Student: The target is a Com family DNA-binding transcriptional regulator, or possibly one domain of it.

Target sequence: MQPIIINYKVRGIDIICRHCGNFESPTSAFLARFRLEGTGEHSAVLRCLSCQTSACIKRSALDTLTHARAG

Starting minibinder: EEEEEEEEEEEELEEAEELIENIPGIPEIMRRLYKRGRLTREKARGYIRIIRDILRRLKNAGPRVRRKVRKFWEFIQAIEDSSGDAEEVIRILQ

Tutor: All structures and outcomes here are computed from modelled interfaces, not measured.

Student: The first trial makes the binder replacements Leu19Lys, Leu33Phe, Ile50Lys and Ile54Leu. What happens?

Tutor: They are predicted to be very harmful, leaving no reliable binding pose. Binder Ile50 originally rests against target Asp14 and Ile16, and Ile54 against Asn7, while both leucines only graze the target. Burying a charge beside Ile16 may be costly, but the four effects cannot be separated.

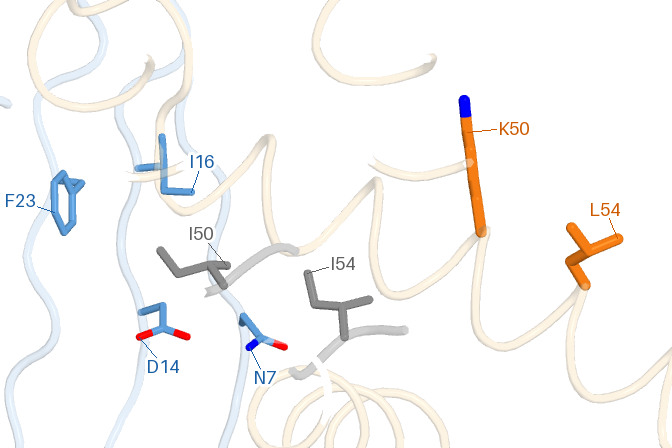
Ile50Lys and Ile54Leu overlaid on the earlier pose near target Asn7, Asp14, Ile16 and Phe23, with old side chains gray, new ones orange and target residues blue. Throughout, dashed lines are the polar contacts of just the one model drawn; the text follows the consensus of the predictions, so the two can differ.

Student: What about Tyr47His, Asp53Glu and Ile54Asn?

Tutor: This set is predicted to be strongly harmful, with no dependable pose. Binder Tyr47, in helix 2, covers target Ile16, Gly21 and Phe23 and hydrogen-bonds to the Gly21 backbone. A smaller histidine may not do both jobs, and Glu53 keeps a negative charge near target Asp14.

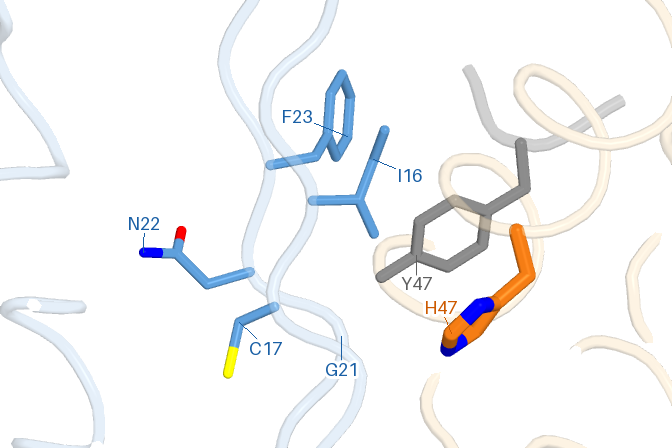
Tyr47His with target Ile16, Gly21 and Phe23.

Student: And Ile29Arg, Leu33Lys, Ile50Met and Asp53Asn?

Tutor: They are predicted to be very harmful, and the binder's placement becomes uncertain. Its Ile29, in helix 1, lies against target Arg18, so an arginine there could be repelled. Any benefit from neutralizing Asp53 is hidden.

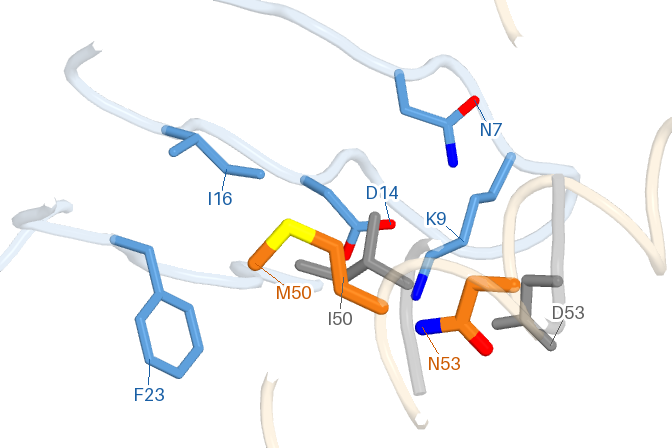
Ile50Met and Asp53Asn overlaid on the earlier pose near target Asp14 and Ile16.

Student: How do Gly46Asp, Ile50Val and Arg57Lys fare?

Tutor: They are predicted to be helpful, and this becomes the current lead. Binder Asp46 leans on target Phe23, which glycine hardly reached, though Lys43 loses that contact. Val50 keeps Asp14 and Ile16 and adds Asn7 and Phe23, perhaps because a shorter side chain lets the helix settle closer. Lys57 preserves arginine's hydrogen bonds to target Asn7 and the Tyr8 backbone. No replacement can take sole credit.

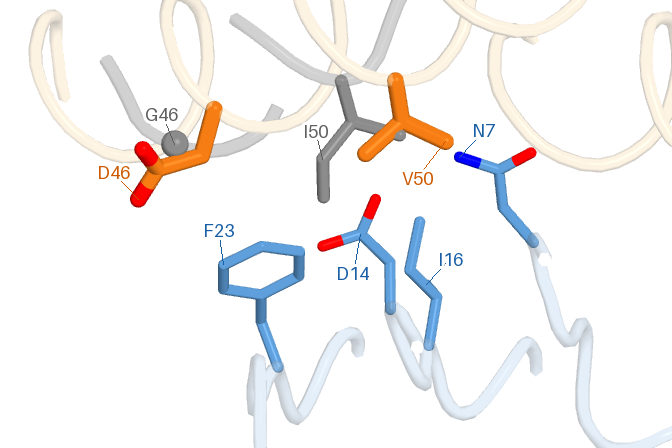
Ile50Val and Gly46Asp with target Asn7, Asp14, Ile16 and Phe23.

Student: On that lead, what do Glu18Arg, Leu19Lys, Tyr47Ala and Lys57Arg do?

Tutor: They are predicted to do great harm, and no convincing pose remains. Binder Glu18 forms a salt bridge with target Lys58, which arginine would turn into repulsion, and Ala47 lacks tyrosine's ring and hydroxyl. Arg57 is a weaker suspect, since it bonds well in the starting design.

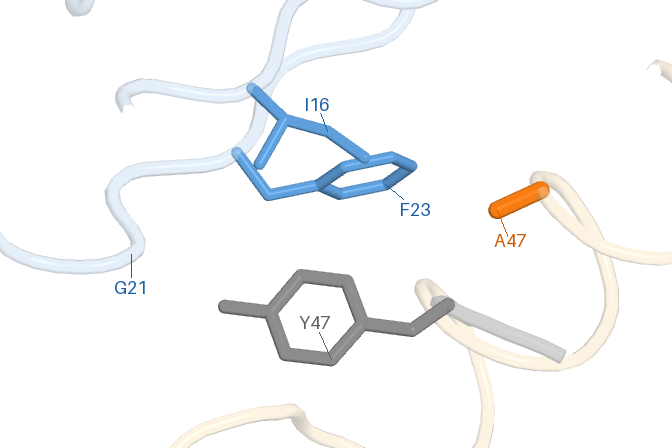
Tyr47Ala overlaid on the earlier pose near target Ile16, Gly21 and Phe23.

Student: Suppose we take Glu18Gln, Arg49Asp, Val50Leu and Ile54Ser.

Tutor: That is predicted to be very harmful, without a trustworthy pose. The lead's salt bridges from Glu18 to target Lys58 and from Arg49 to target Asp14 both lose their charge pairing. Leucine may also crowd the space that Val50 fills, while serine offers target Asn7 less surface.

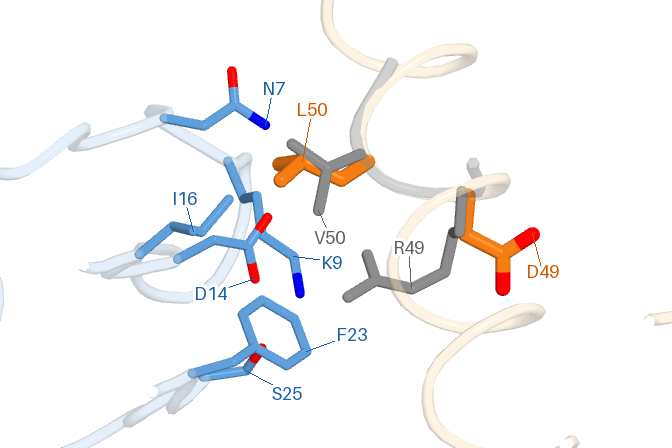
Val50Leu and Arg49Asp with target Lys9, Asp14, Ile16 and Phe23.

Student: What comes of Leu33Asp, Arg49Leu and Lys57Tyr?

Tutor: The trio is predicted to be severely harmful, with no settled pose. Leu49 cannot pair with target Asp14, and a rigid tyrosine may not reproduce lysine's hydrogen bonds to target Asn7 and Tyr8. Asp33 also adds charge where leucine brushes target Cys20 and Gly21.

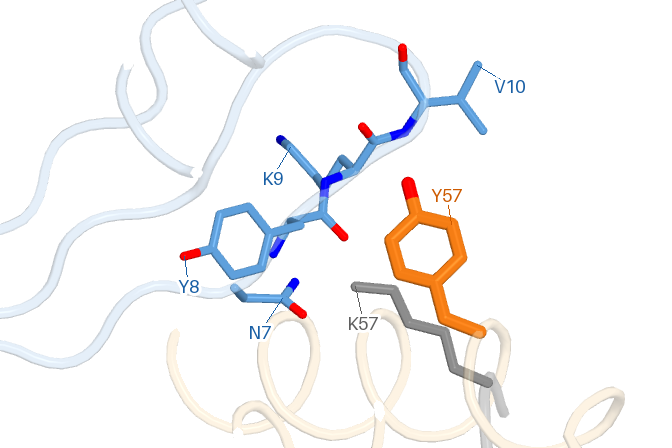
Lys57Tyr overlaid on the earlier pose near target Asn7 and Tyr8.

Student: And Glu18Arg with Arg49Gln and Lys57Met?

Tutor: These are predicted to be very harmful, again leaving the pose uncertain. Methionine resembles lysine in shape but has no side-chain donor for target Asn7 or Tyr8. Both salt bridges lose their binder partners too, so the damage may be shared.

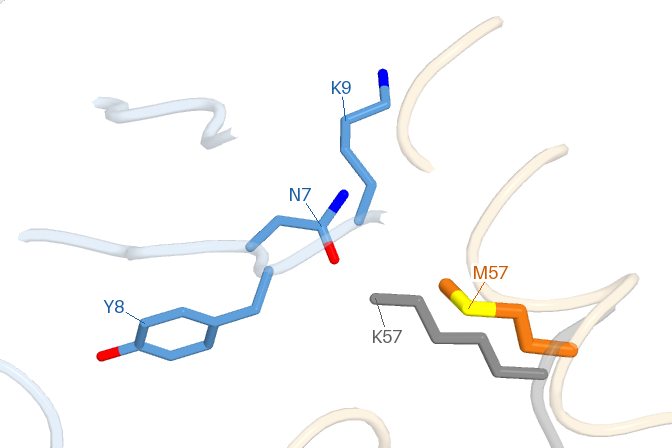
Lys57Met with target Asn7, Tyr8 and Lys9.

Student: What about Glu17Asp, Arg31Leu, Lys43Arg and Ile79Val?

Tutor: They are predicted to be helpful, and all four enter the current lead. Only binder Arg43 makes steady contact, restoring packing on target Phe23 despite the nearby positive Arg33. Its flat guanidinium group may suit the aromatic ring, though the other replacements could contribute indirectly.

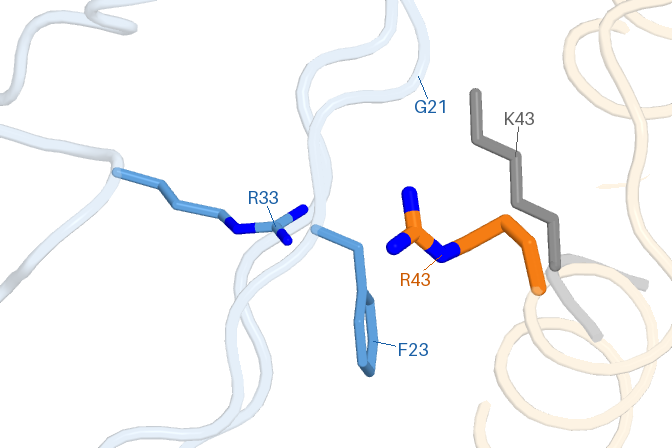
Lys43Arg with target Gly21, Phe23 and Arg33.

Student: How does that lead take Glu18Leu, Asn22Val, Tyr47Val and Val50Lys?

Tutor: The combination is predicted to be highly harmful, and no credible pose emerges. It alters binder Tyr47 and Val50, which together cover target Ile16 and Phe23, probably disrupting that nonpolar patch. It also removes the charge facing target Lys58 and changes the residue resting on Ile5.

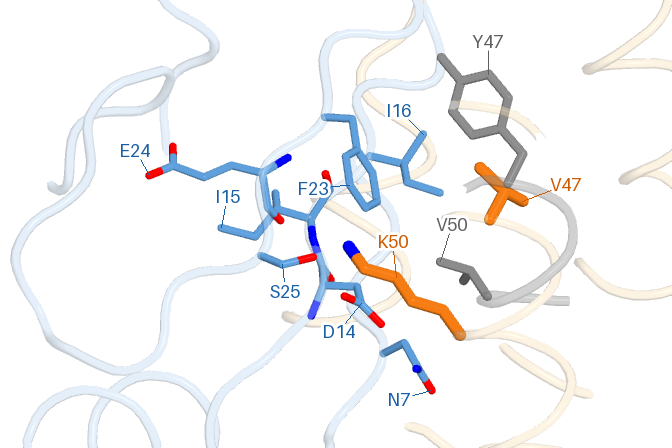
Val50Lys and Tyr47Val overlaid on the earlier pose near target Asp14, Ile16 and Phe23.

Student: What do Asp53Ser, Trp73Phe and Asp81Arg bring?

Tutor: They are predicted to be very harmful, which the contacts do not explain. Binder Ser53 trades an unfavorable charge near target Asp14 for a hydrogen bond to Asn7. The other two sit in helix 3 without steady target contacts, so an effect on the binder's fold is one possibility.

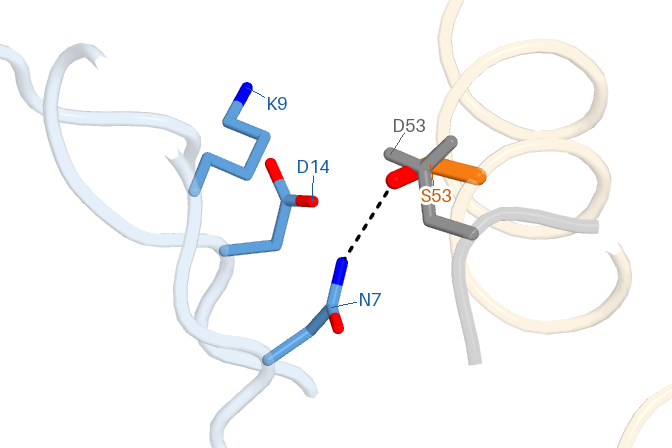
Asp53Ser with target Asn7, Lys9 and Asp14.

Student: And Asn22Tyr, Glu28Trp, Ile29Leu and Asp46Val?

Tutor: Together they are predicted to be strongly harmful. Binder Trp28 gives up glutamate's salt bridge to target Arg18. Tyr22 and Val46 keep their partners, target Ile5 and Phe23, and Leu29 adds Gly21 to Arg18. However, binder Ile26 shifts from Ile16 to Ile5 and Val50 loses Phe23, suggesting a poorer central fit.

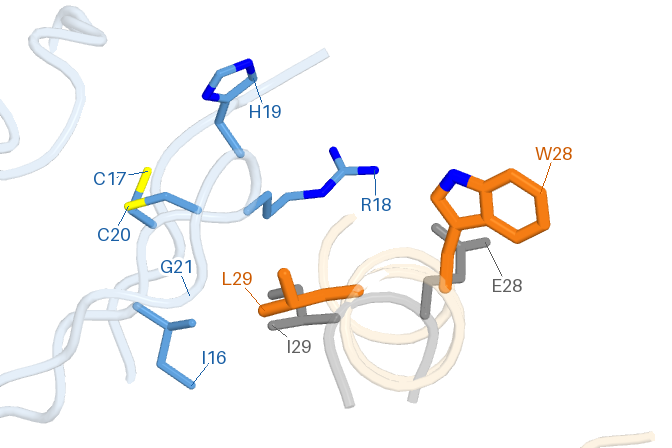
Ile29Leu and Glu28Trp with target Arg18 and Gly21.

Student: What happens with Ile26Tyr, Ile29Tyr and Asp46Val?

Tutor: They are predicted to be very harmful, with no clear pose. The two binder isoleucines lie against target Ile16 and Arg18, where tyrosines may be too bulky. Val46 appears in both this trial and the previous one, so it remains a suspect.

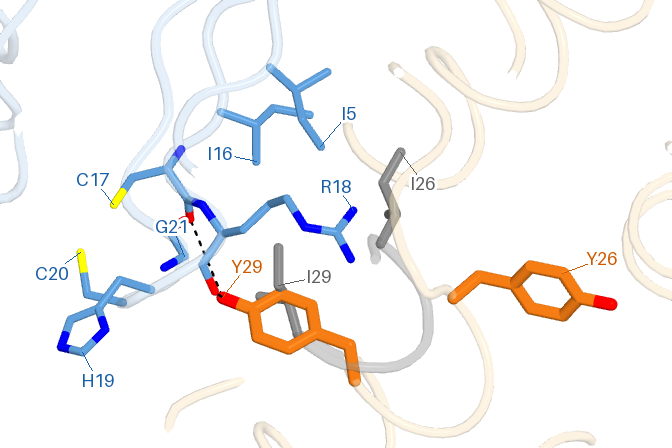
Ile29Tyr and Ile26Tyr with target Ile5, Ile16 and Arg18.

Student: How about Gly25Ala, Asp46Phe, Val50Lys and Ile54Met?

Tutor: A strongly harmful effect is predicted, despite new contacts. Binder Ala25 meets target Arg18, Phe46 adds Ile16 to Phe23, and Met54 keeps Asn7. Lys50 forms a salt bridge with Asp14, but approaches the positive Lys9 and loses Asn7 and Phe23. Binder Ile26 also leaves Ile16. The gains apparently do not repay the disturbed packing.

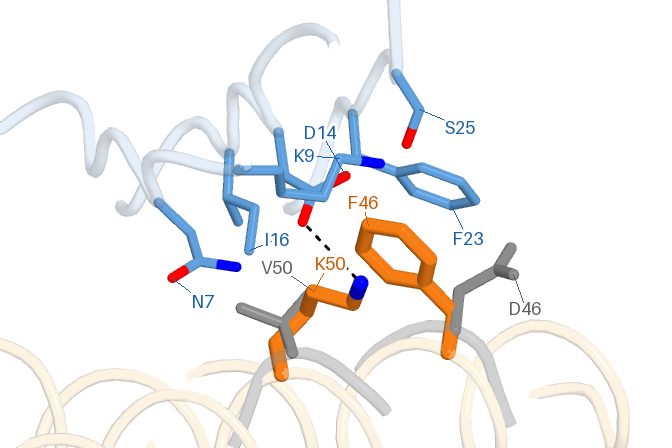
Val50Lys and Asp46Phe with target Lys9, Asp14, Ile16 and Phe23.

Student: What do Glu1Asn, Glu42Arg and Ala86Ile do?

Tutor: They are predicted to be helpful and join the current lead. These binder positions, in the opening loop, helix 2 and helix 4, have no steady target contact before or after, so the contacts offer no explanation.

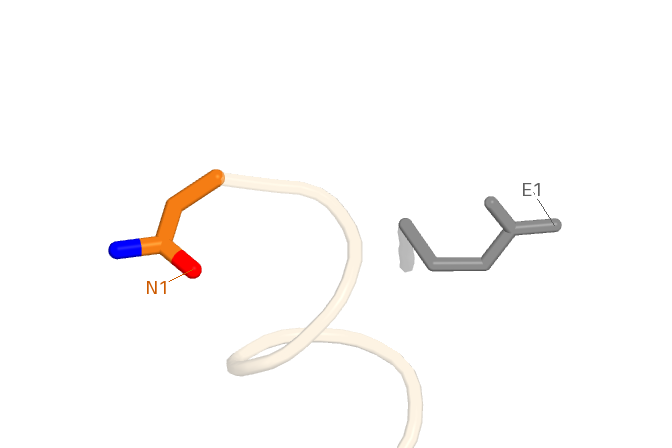
Glu1Asn, with the old binder overlaid on the new pose and no target residue close enough to draw.

Student: And Arg43Pro, Tyr47Phe and Asp53Arg?

Tutor: They are predicted to be very harmful, leaving no reliable pose. In the lead, binder Arg43 and Tyr47 both touch target Phe23 and hydrogen-bond to the Gly21 backbone. Proline and phenylalanine lack those donors, and proline may distort helix 2. Arg53 could attract target Asp14, but any benefit is masked.

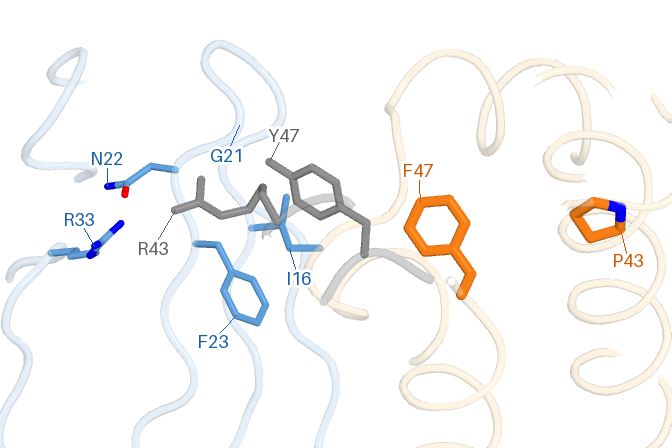
Tyr47Phe and Arg43Pro overlaid on the earlier pose near target Ile16, Gly21 and Phe23.

Student: Which design comes out best overall?

Tutor: The current lead, carrying Gly46Asp, Ile50Val and Arg57Lys, then Glu17Asp, Arg31Leu, Lys43Arg and Ile79Val, then Glu1Asn, Glu42Arg and Ala86Ile. It is predicted to be far better than the start, with a confidently modelled interface.

Final sequence: NEEEEEEEEEEELEEADELIENIPGIPEIMLRLYKRGRLTRRRARDYIRVIRDILRKLKNAGPRVRRKVRKFWEFIQAVEDSSGDIEEVIRILQ

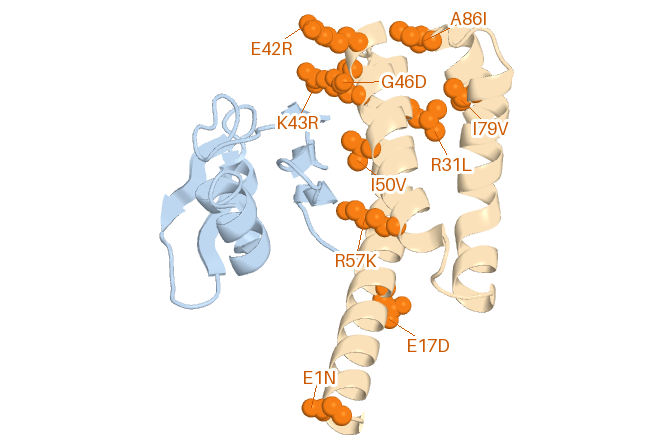
The final complex, with the target pale blue, the binder pale orange and side chains that differ from the start as orange spheres.

Student: So what does this target want from a binder?

Tutor: The predictions favor close packing over target Ile16 and Phe23. On the binder, that means tyrosine at 47, which also bonds to the Gly21 backbone, a compact valine at 50 and isoleucine at 26, with Arg43 and Asp46 alongside Phe23. Binder Asn22, Ile29 and Ile54 extend the packing to target Ile5, Arg18 and Asn7.

Around this center, they favor matched charges: binder Glu18 with target Lys58, Glu28 with Arg18, and Arg49 with Asp14. Binder position 57 suits a long hydrogen-bond donor, lysine or arginine, reaching target Asn7 and the Tyr8 backbone.

Since every trial combines replacements, the warnings about single positions are inferences. The predictions argue against replacing Tyr47, putting lysine or other long side chains at 50, crowding 26 and 29 with aromatic rings, and breaking the salt bridges.